Biochemist: A loop tyrosine, close to a leucine-rich helix, marks this site on ATP phosphoribosyltransferase from Pseudomonadota.

The target is: MSSITLALSKGRIFEETLPLLAAAGITPTDNPESSRKLIIGTNRPEVRLVIVRATDTPTYVQYGAADLGIAGKDVLIEHGGAGLYQPLDLNIARCRLCVAVRKGFDYAAATRPGGRIRVATKYINSAKAHFAGKGMHVDLIKLYGSMELAPLVGLADAIVDLVSTGSTLRANNLEEVEDIAPISSRLIVNQASLKLKRELIQPVLDAFAGAIKP

The starting minibinder is: QFSAQYYYPVLSKFLQRLKDHIDAGGDPELIKKELKDLRKIARLVLRNQPGKETMKVIKKVEKELKKLRKLFKKADKKQAKKDKKNGHHHN

The two are predicted to dock like this:
Amino acid sequence: MSSITLALSKGRIFEETLPLLAAAGITPTDNPESSRKLIIGTNRPEVRLVIVRATDTPTYVQYGAADLGIAGKDVLIEHGGAGLYQPLDLNIARCRLCVAVRKGFDYAAATRPGGRIRVATKYINSAKAHFAGKGMHVDLIKLYGSMELAPLVGLADAIVDLVSTGSTLRANNLEEVEDIAPISSRLIVNQASLKLKRELIQPVLDAFAGAIKP
Amino acid sequence: QFSAQYYYPVLSKFLQRLKDHIDAGGDPELIKKELKDLRKIARLVLRNQPGKETMKVIKKVEKELKKLRKLFKKADKKQAKKDKKNGHHHN
């Protein structure tokens, strides 16, 4: 009997995927938040979950280490999407990719065409594309978690990061000045797996699609 | 503009936040990222504004980061032992 593996990350993605899994008749046997266990079984012996870092999910699916994955649009843009089928926007783990600066920074003056801006971000490709679209040069400092610190210590003019409520920005005397894109998580599928394992994968796609409200 | 007196309170706030996250048993992936970021930021601050005052601040920050890295390694090792001992249904 063939099997399928679904890759996803801890946190909001895992929590908000649980109702979709339930709609497909899939119940994990363990909670990854209480353990660093990487492979989690389900009530369905043919279905396993693999817990990966959010940034690695597209690669796991691209190269067939997992047949399916749940990945945010932010991570998929950085990956590029090669080798992936993206059949569904799951409308979960919603937030926005934004530009933020210290309060009082003159963003309009700093973003004239032909200008230069220093940006701290982990979203290198998204930031490059955004400021290139404005006719600008961008100097990037790649950071993974504490992006808001760079403007506070004078290393950057702006950050590009995910924003949900904005409370972390306000706590650090930062403000949103521009939306780049809305972000939600997508179901992604290995292209070969969809061909070779259609009998196992298609019911999961259908169940997820039926559970999503447009 | 950005003097050593300004840098240290800002950096200390983030060091304390990281310590709190480690003590609470937070996500080890996020903690590793925070450790990496703070070390990188500390080095870039020194490069961007070199001088004795900045060096004093950065030396204090790096000393604290070393302590936090040791604290995290102990917490991470302890959690790894618990995961292995619990064995999942594989063991």
């Amino acid at each position: 009997m063939s099997s399928i593996t679904l890759a996803l990350s801890k946190g909001r993605i895992f929590e908000e995927t649980l109702p979709l899994l339930a709609a497909a008749g899939i119940t994990p046997t363990d909670n990854p938040e209480s353990s660093r266990k990487l492979i989690i079984g389900t009530n369905r012996p043919e279905v396993r979950l693999v817990i990966v870092r959010a940034t690695d999910t597209p690669t796991y699916v691209q190269y067939g280490a997992a047949d399916l994955g749940i990945a945010g649009k932010d991570v998929l843009i950085e990956h590029g999407g090669a080798g992936l089928y993206q059949p569904l926007d799951l409308n979960i783990a919603r937030c926005r990719l934004c530009v933020a600066v210290r309060k009082g920074f003159d963003y309009a003056a700093a973003t004239r065409p032909g200008g230069r801006i220093r940006v701290a971000t982990k979203y290198i490709n998204s930031a490059k594309a955004h400021f290139a679209g404005k006719g600008m040069h961008v100097d990037l400092i790649k950071l993974y978690g504490s992006m808001e610190l760079a403007p506070l210590v004078g290393l950057a003019d702006a950050i590009v990061d995910l924003v949900s409520t904005g409370s972390t920005l306000r706590a650090n005397n930062l403000e949103e000045v521009e939306d780049i894109a809305p972000i939600s998580s997508r179901l992604i599928v290995n292209q070969a797996s969809l061909k070779l394992k259609r009998e196992l994968i298609q019911p999961v796609l259908d169940a997820f699609a039926g559970a999503i409200k447009p | 503009q950005f003097s050593a007196q300004y840098y240290y309170p800002v950096l200390s706030k983030f060091l304390q936040r990281l310590k709190d996250h480690i003590d609470a048993g937070g996500d080890p992936e996020l903690i590793k990222k925070e450790l990496k970021d703070l070390r990188k930021i500390a080095r870039l601050v020194l490069r961007n504004q070199p001088g004795k005052e900045t060096m004093k601040v950065i030396k204090k920050v790096e000393k604290e980061l070393k302590k936090l890295r040791k604290l995290f390694k102990k917490a991470d090792k302890k959690q790894a032992k618990k995961d292995k001992k619990n064995g999942h249904h594989h063991n």

Structural biologist: All structures and binding effects here are computed, and only experiments could confirm them. Each round is compared with the template, the best design so far.

Biochemist: First come D37->Y and L44->F. Binder D37 hydrogen-bonds to the target backbone at Y144, G145 and S146, while L44 touches target I141 and L155.

Structural biologist: Predicted affinity decreases sharply, and no reliable pose emerges. Tyrosine probably cannot replace aspartate's hydrogen bonds, though either mutation could be responsible.

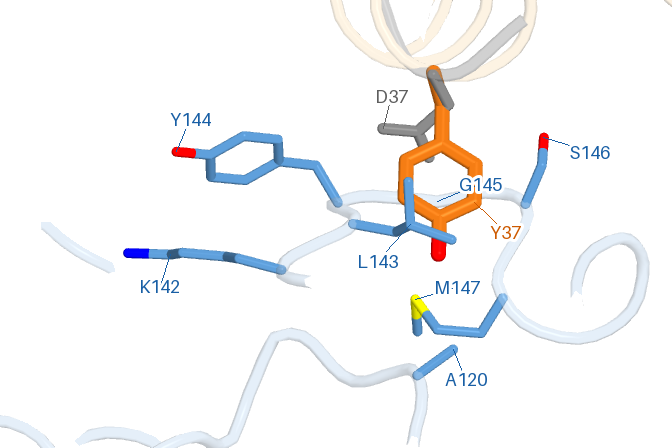
D37->Y overlaid on the earlier pose near target Y144 to S146, with the old side chain gray, the new orange and the target blue. Only one of the repeated predictions is pictured each time, with dashes for its possible hydrogen bonds; only those that persist from model to model count as bonds in the text.

Biochemist: What about F2->K with D37->E? Binder F2 rests on target V153 and G154, and D37 holds that loop.

Structural biologist: The pair scores far below the template. K2 lies near target R102, a like charge, and E37 bonds only to Y144. Glutamate may be too long, but the effects cannot be separated.

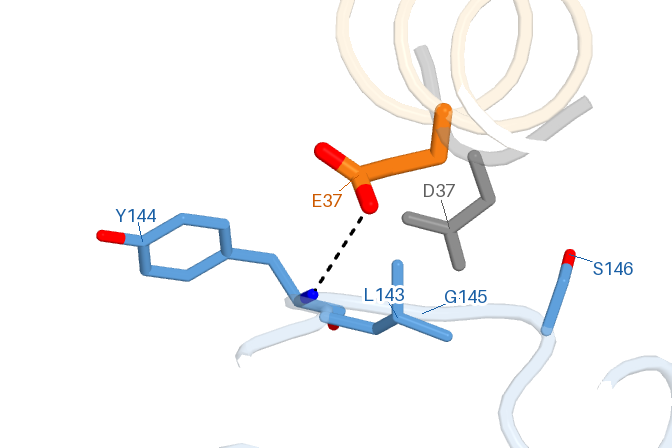
D37->E beside target L143 to S146.

Biochemist: Next are R17->F and D83->P. R17 forms a salt bridge with target E148, and D83 hydrogen-bonds to the backbone of target R36.

Structural biologist: They are expected to reduce affinity greatly, leaving the binder's placement uncertain. Phenylalanine cannot form that bridge, and proline may disrupt the binder's third helix.

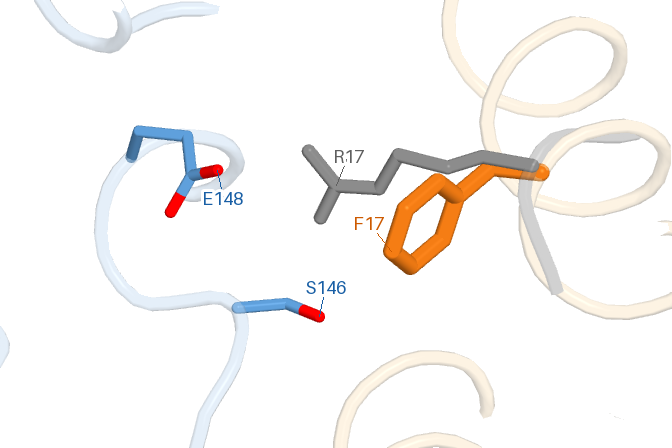
R17->F overlaid on the earlier pose near target S146 and E148.

Biochemist: And Q5->E? That glutamine, in the binder's first helix, has no stable target contact.

Structural biologist: It is predicted to be beneficial and enters the template. E5 makes no lasting contact either, and binder P28 leaves target R36, so the contacts don't explain the gain.

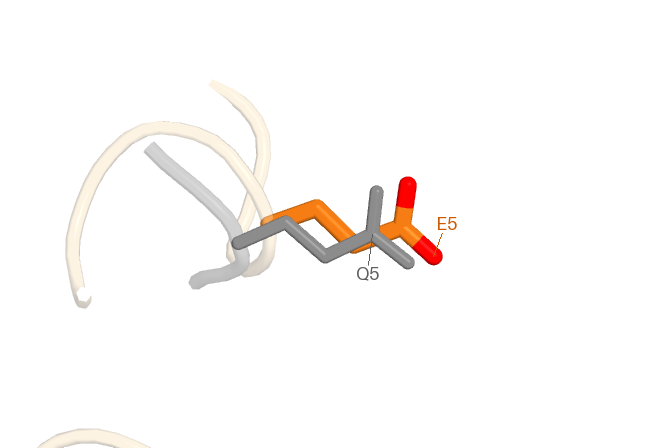
Q5->E, with no target residue near enough to draw.

Biochemist: Binder F14 lies against target E148, L149 and L152. What does F14->W do?

Structural biologist: It is predicted to diminish binding severely, with no dependable pose. The larger ring probably doesn't fit against the target helix.

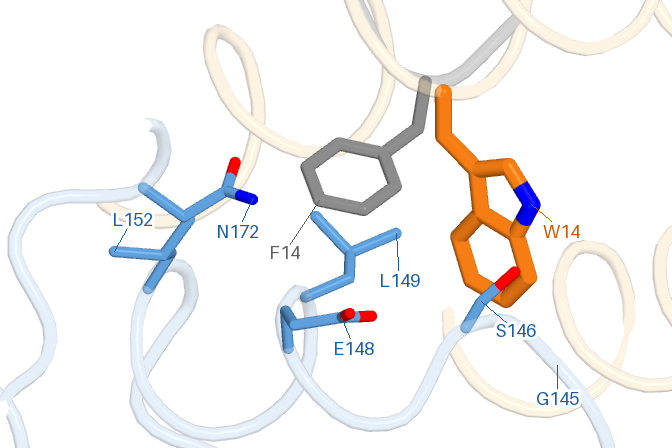
F14->W overlaid on the earlier pose near target E148, L149 and L152.

Biochemist: How about K13->L? The lysine hydrogen-bonds to target N172 and the backbone of A171.

Structural biologist: Predicted affinity decreases steeply. L13 finds no steady partner, and the binder's second helix gains contacts with target L149 and A150 while losing others with R53 and L155. The lysine's polar tip likely secures this edge of the interface.

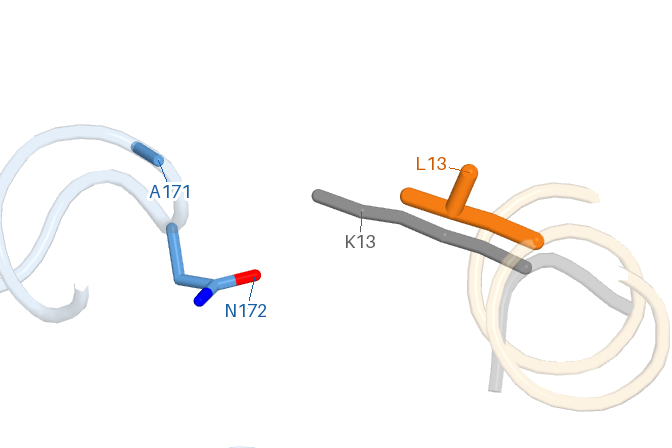
K13->L beside target A171 and N172.

Biochemist: Then D83->Y. In the current template, D83 leans on target R36 and forms a salt bridge with it.

Structural biologist: That is predicted to be neutral and isn't kept. Y83 still touches R36, so the bridge seems dispensable, or the ring compensates.

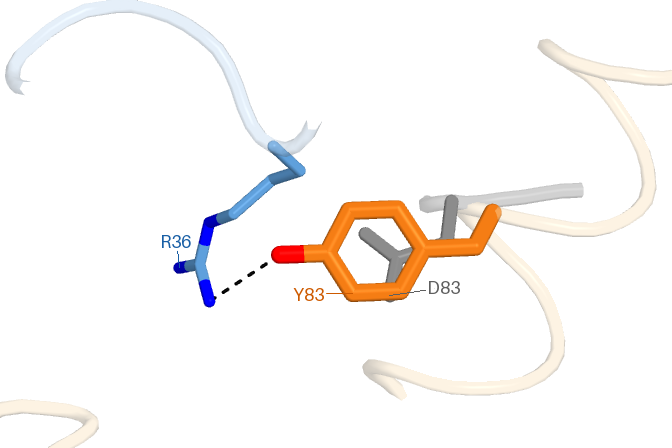
D83->Y beside target R36.

Biochemist: What of E29->D and K33->D, in the second helix? E29 touches target R53, and K33 target Y144.

Structural biologist: Together they are expected to enhance affinity, and both join the template. Those contacts persist, D33 adds a salt bridge to R53, and binder D37 gains packing against target S146. Swapping a positive charge for a negative one near arginine plausibly helps, though neither mutation is tested alone.

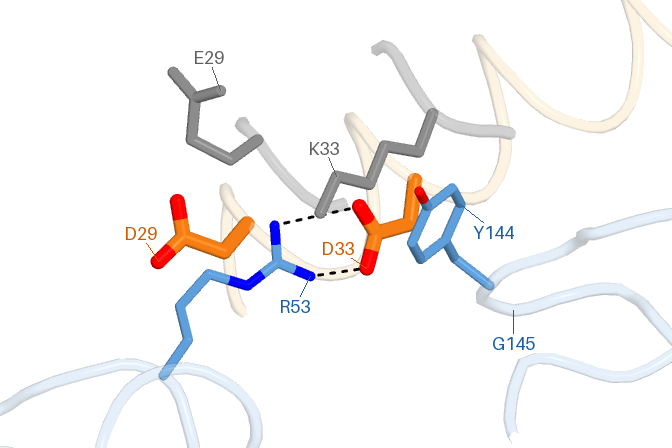
K33->D and E29->D near target R53, Y144 and G145.

Biochemist: Now L11->F and N48->R. L11 contacts target L149 and V153, and N48 contacts target L155.

Structural biologist: Predicted affinity increases, and both are carried forward. F11 sits against L149, while R48 hydrogen-bonds to the backbone of target G154 despite the positive R118 nearby. Elsewhere, binder D83 gains contacts with target S35 and R36, and L44 loses target I141. Either the ring's packing or the arginine's reach could account for the gain.

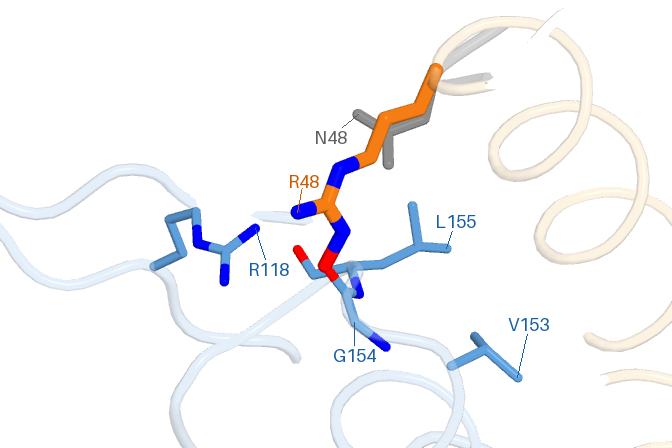
N48->R near target R118, G154 and L155.

Biochemist: What happens with N91->F? The binder's terminal asparagine has no consistent partner.

Structural biologist: It scores about level with the template, which stays unchanged. F91 reaches target L38 as binder D83 leaves target S35. Perhaps a contact from a flexible tail is worth little.

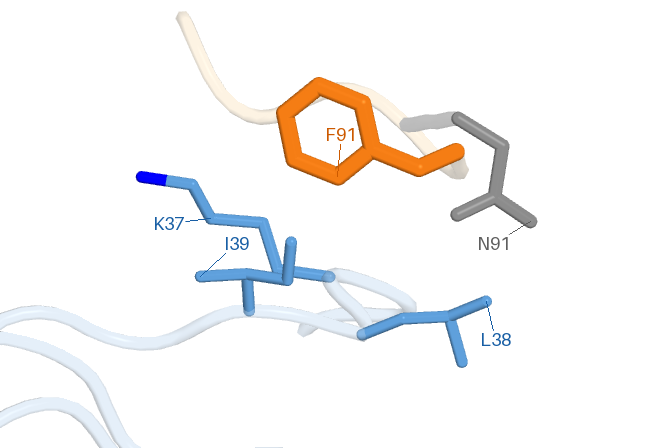
N91->F near target K37, L38 and I39.

Biochemist: Consider F11->V with I41->E. F11 touches target L149, and I41 nestles among target L143, S146, L149 and L155.

Structural biologist: This is predicted to be strongly deleterious, and no convincing complex forms. Burying a charge among leucines is probably costly, and valine may also leave a gap.

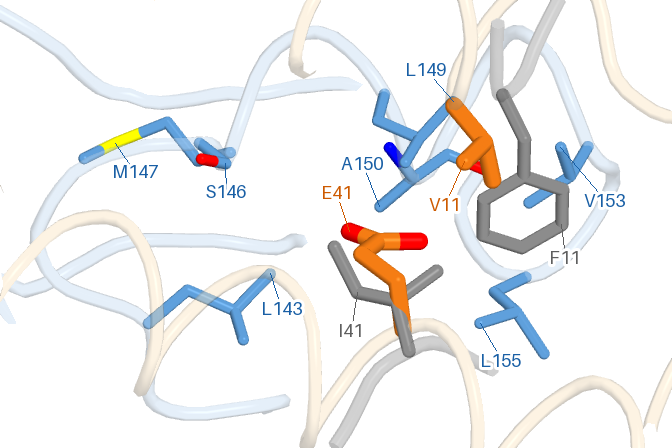
I41->E and F11->V overlaid on the earlier pose near target L143, L149 and L155.

Biochemist: And F14->Y with D37->Q? F14 now touches target E148, L149, L152 and N172, and D37 still bonds to the loop backbone.

Structural biologist: They score far below the template. Y14 hydrogen-bonds to E148 and N172 but leaves L152, while Q37 keeps only the bond to target Y144. Binder R17 also loses its bond to target G145. A loosened hold on the loop may outweigh the new bonds, though tyrosine could share the blame.

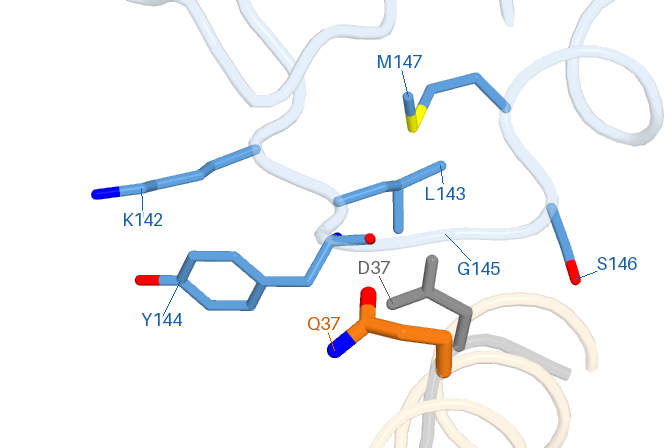
D37->Q beside target K142 to M147.

Biochemist: What about A80->Y, where the third-helix alanine makes no regular target contact?

Structural biologist: Predicted affinity is essentially unchanged, so alanine stays. Y80 also fails to engage the target, and binder D83 loses target S35 and its backbone bond to R36, suggesting those contacts matter little.

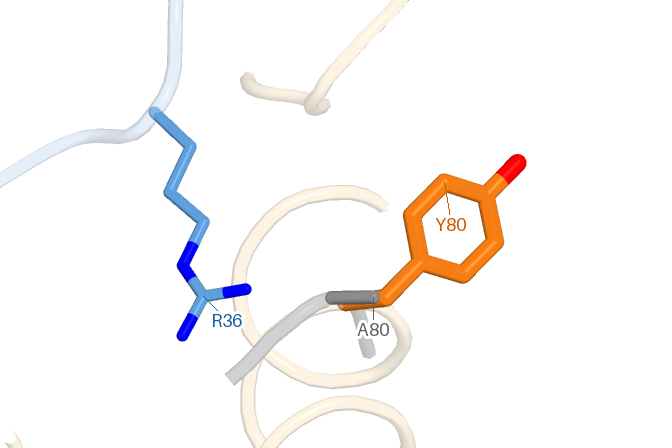
A80->Y near target R36.

Biochemist: Take I41->W and D76->P. I41 sits among the target leucines, and D76 forms a salt bridge with target R36.

Structural biologist: They are expected to reduce affinity drastically, and the pose is unresolved. Tryptophan may overfill the space, while proline removes the charge and may bend its helix.

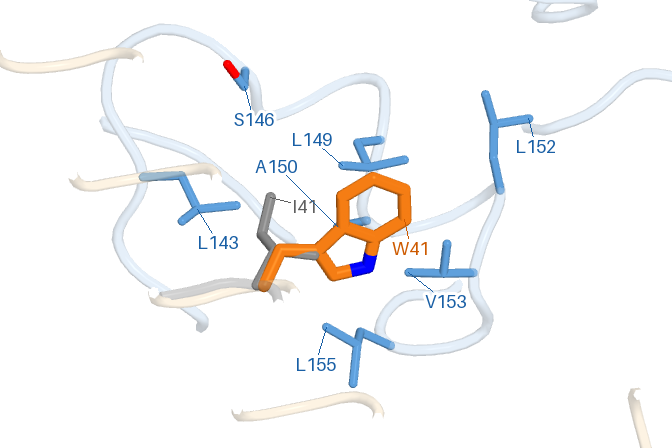
I41->W overlaid on the earlier pose near target L143, L149 and L155.

Biochemist: How do F14->L and D33->W fare? F14 covers target E148, L149, L152 and N172, while D33 pairs with target R53 and touches Y144.

Structural biologist: They are predicted to diminish binding greatly. L14 retains only L149, and W33 keeps Y144 without the salt bridge. Binder Y7, V10 and F11 lose hydrophobic contacts, although I41 and L44 gain some. Poorer seating of the first helix and the missing charge may both contribute.

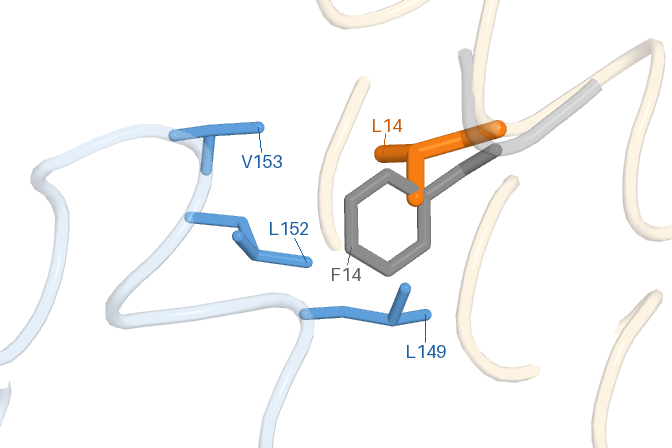
F14->L near target L149, L152 and V153, with the old binder overlaid on the new pose.

Biochemist: Which design comes out best overall?

Structural biologist: The one carrying Q5->E, L11->F, E29->D, K33->D and N48->R. It scores far above the start, with a confidently modelled interface.

Its sequence is: QFSAEYYYPVFSKFLQRLKDHIDAGGDPDLIKDELKDLRKIARLVLRRQPGKETMKVIKKVEKELKKLRKLFKKADKKQAKKDKKNGHHHN

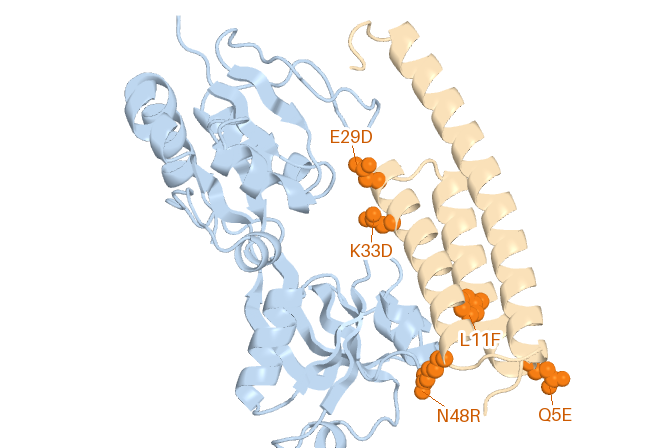
The final complex, with the target pale blue, the binder pale orange and side chains that differ from the start as orange spheres.

Biochemist: So what does this target want from a binder?

Structural biologist: The predictions favor a closely fitted hydrophobic face, with binder V10, F11, F14, I41 and V45 covering target L149, L152, V153 and L155. Around it they favor polar anchors: a short carboxylate at 37 for the target's Y144 to S146 backbone, lysine at 13 for target A171, aspartates at 29 and 33 near target R53, and arginines at 17 and 48 for target E148 and G154. Of these, only K13 and F14 are supported by single mutations, and the rest rely on paired mutations or contacts. Glutamate at 5 is also favored, for unclear reasons.

They argue against resizing F14, lengthening D37, making 13 hydrophobic, placing charge or bulk at 41, and possibly prolines in the third helix. Aromatics at 80, 83 or 91 bring no predicted gain.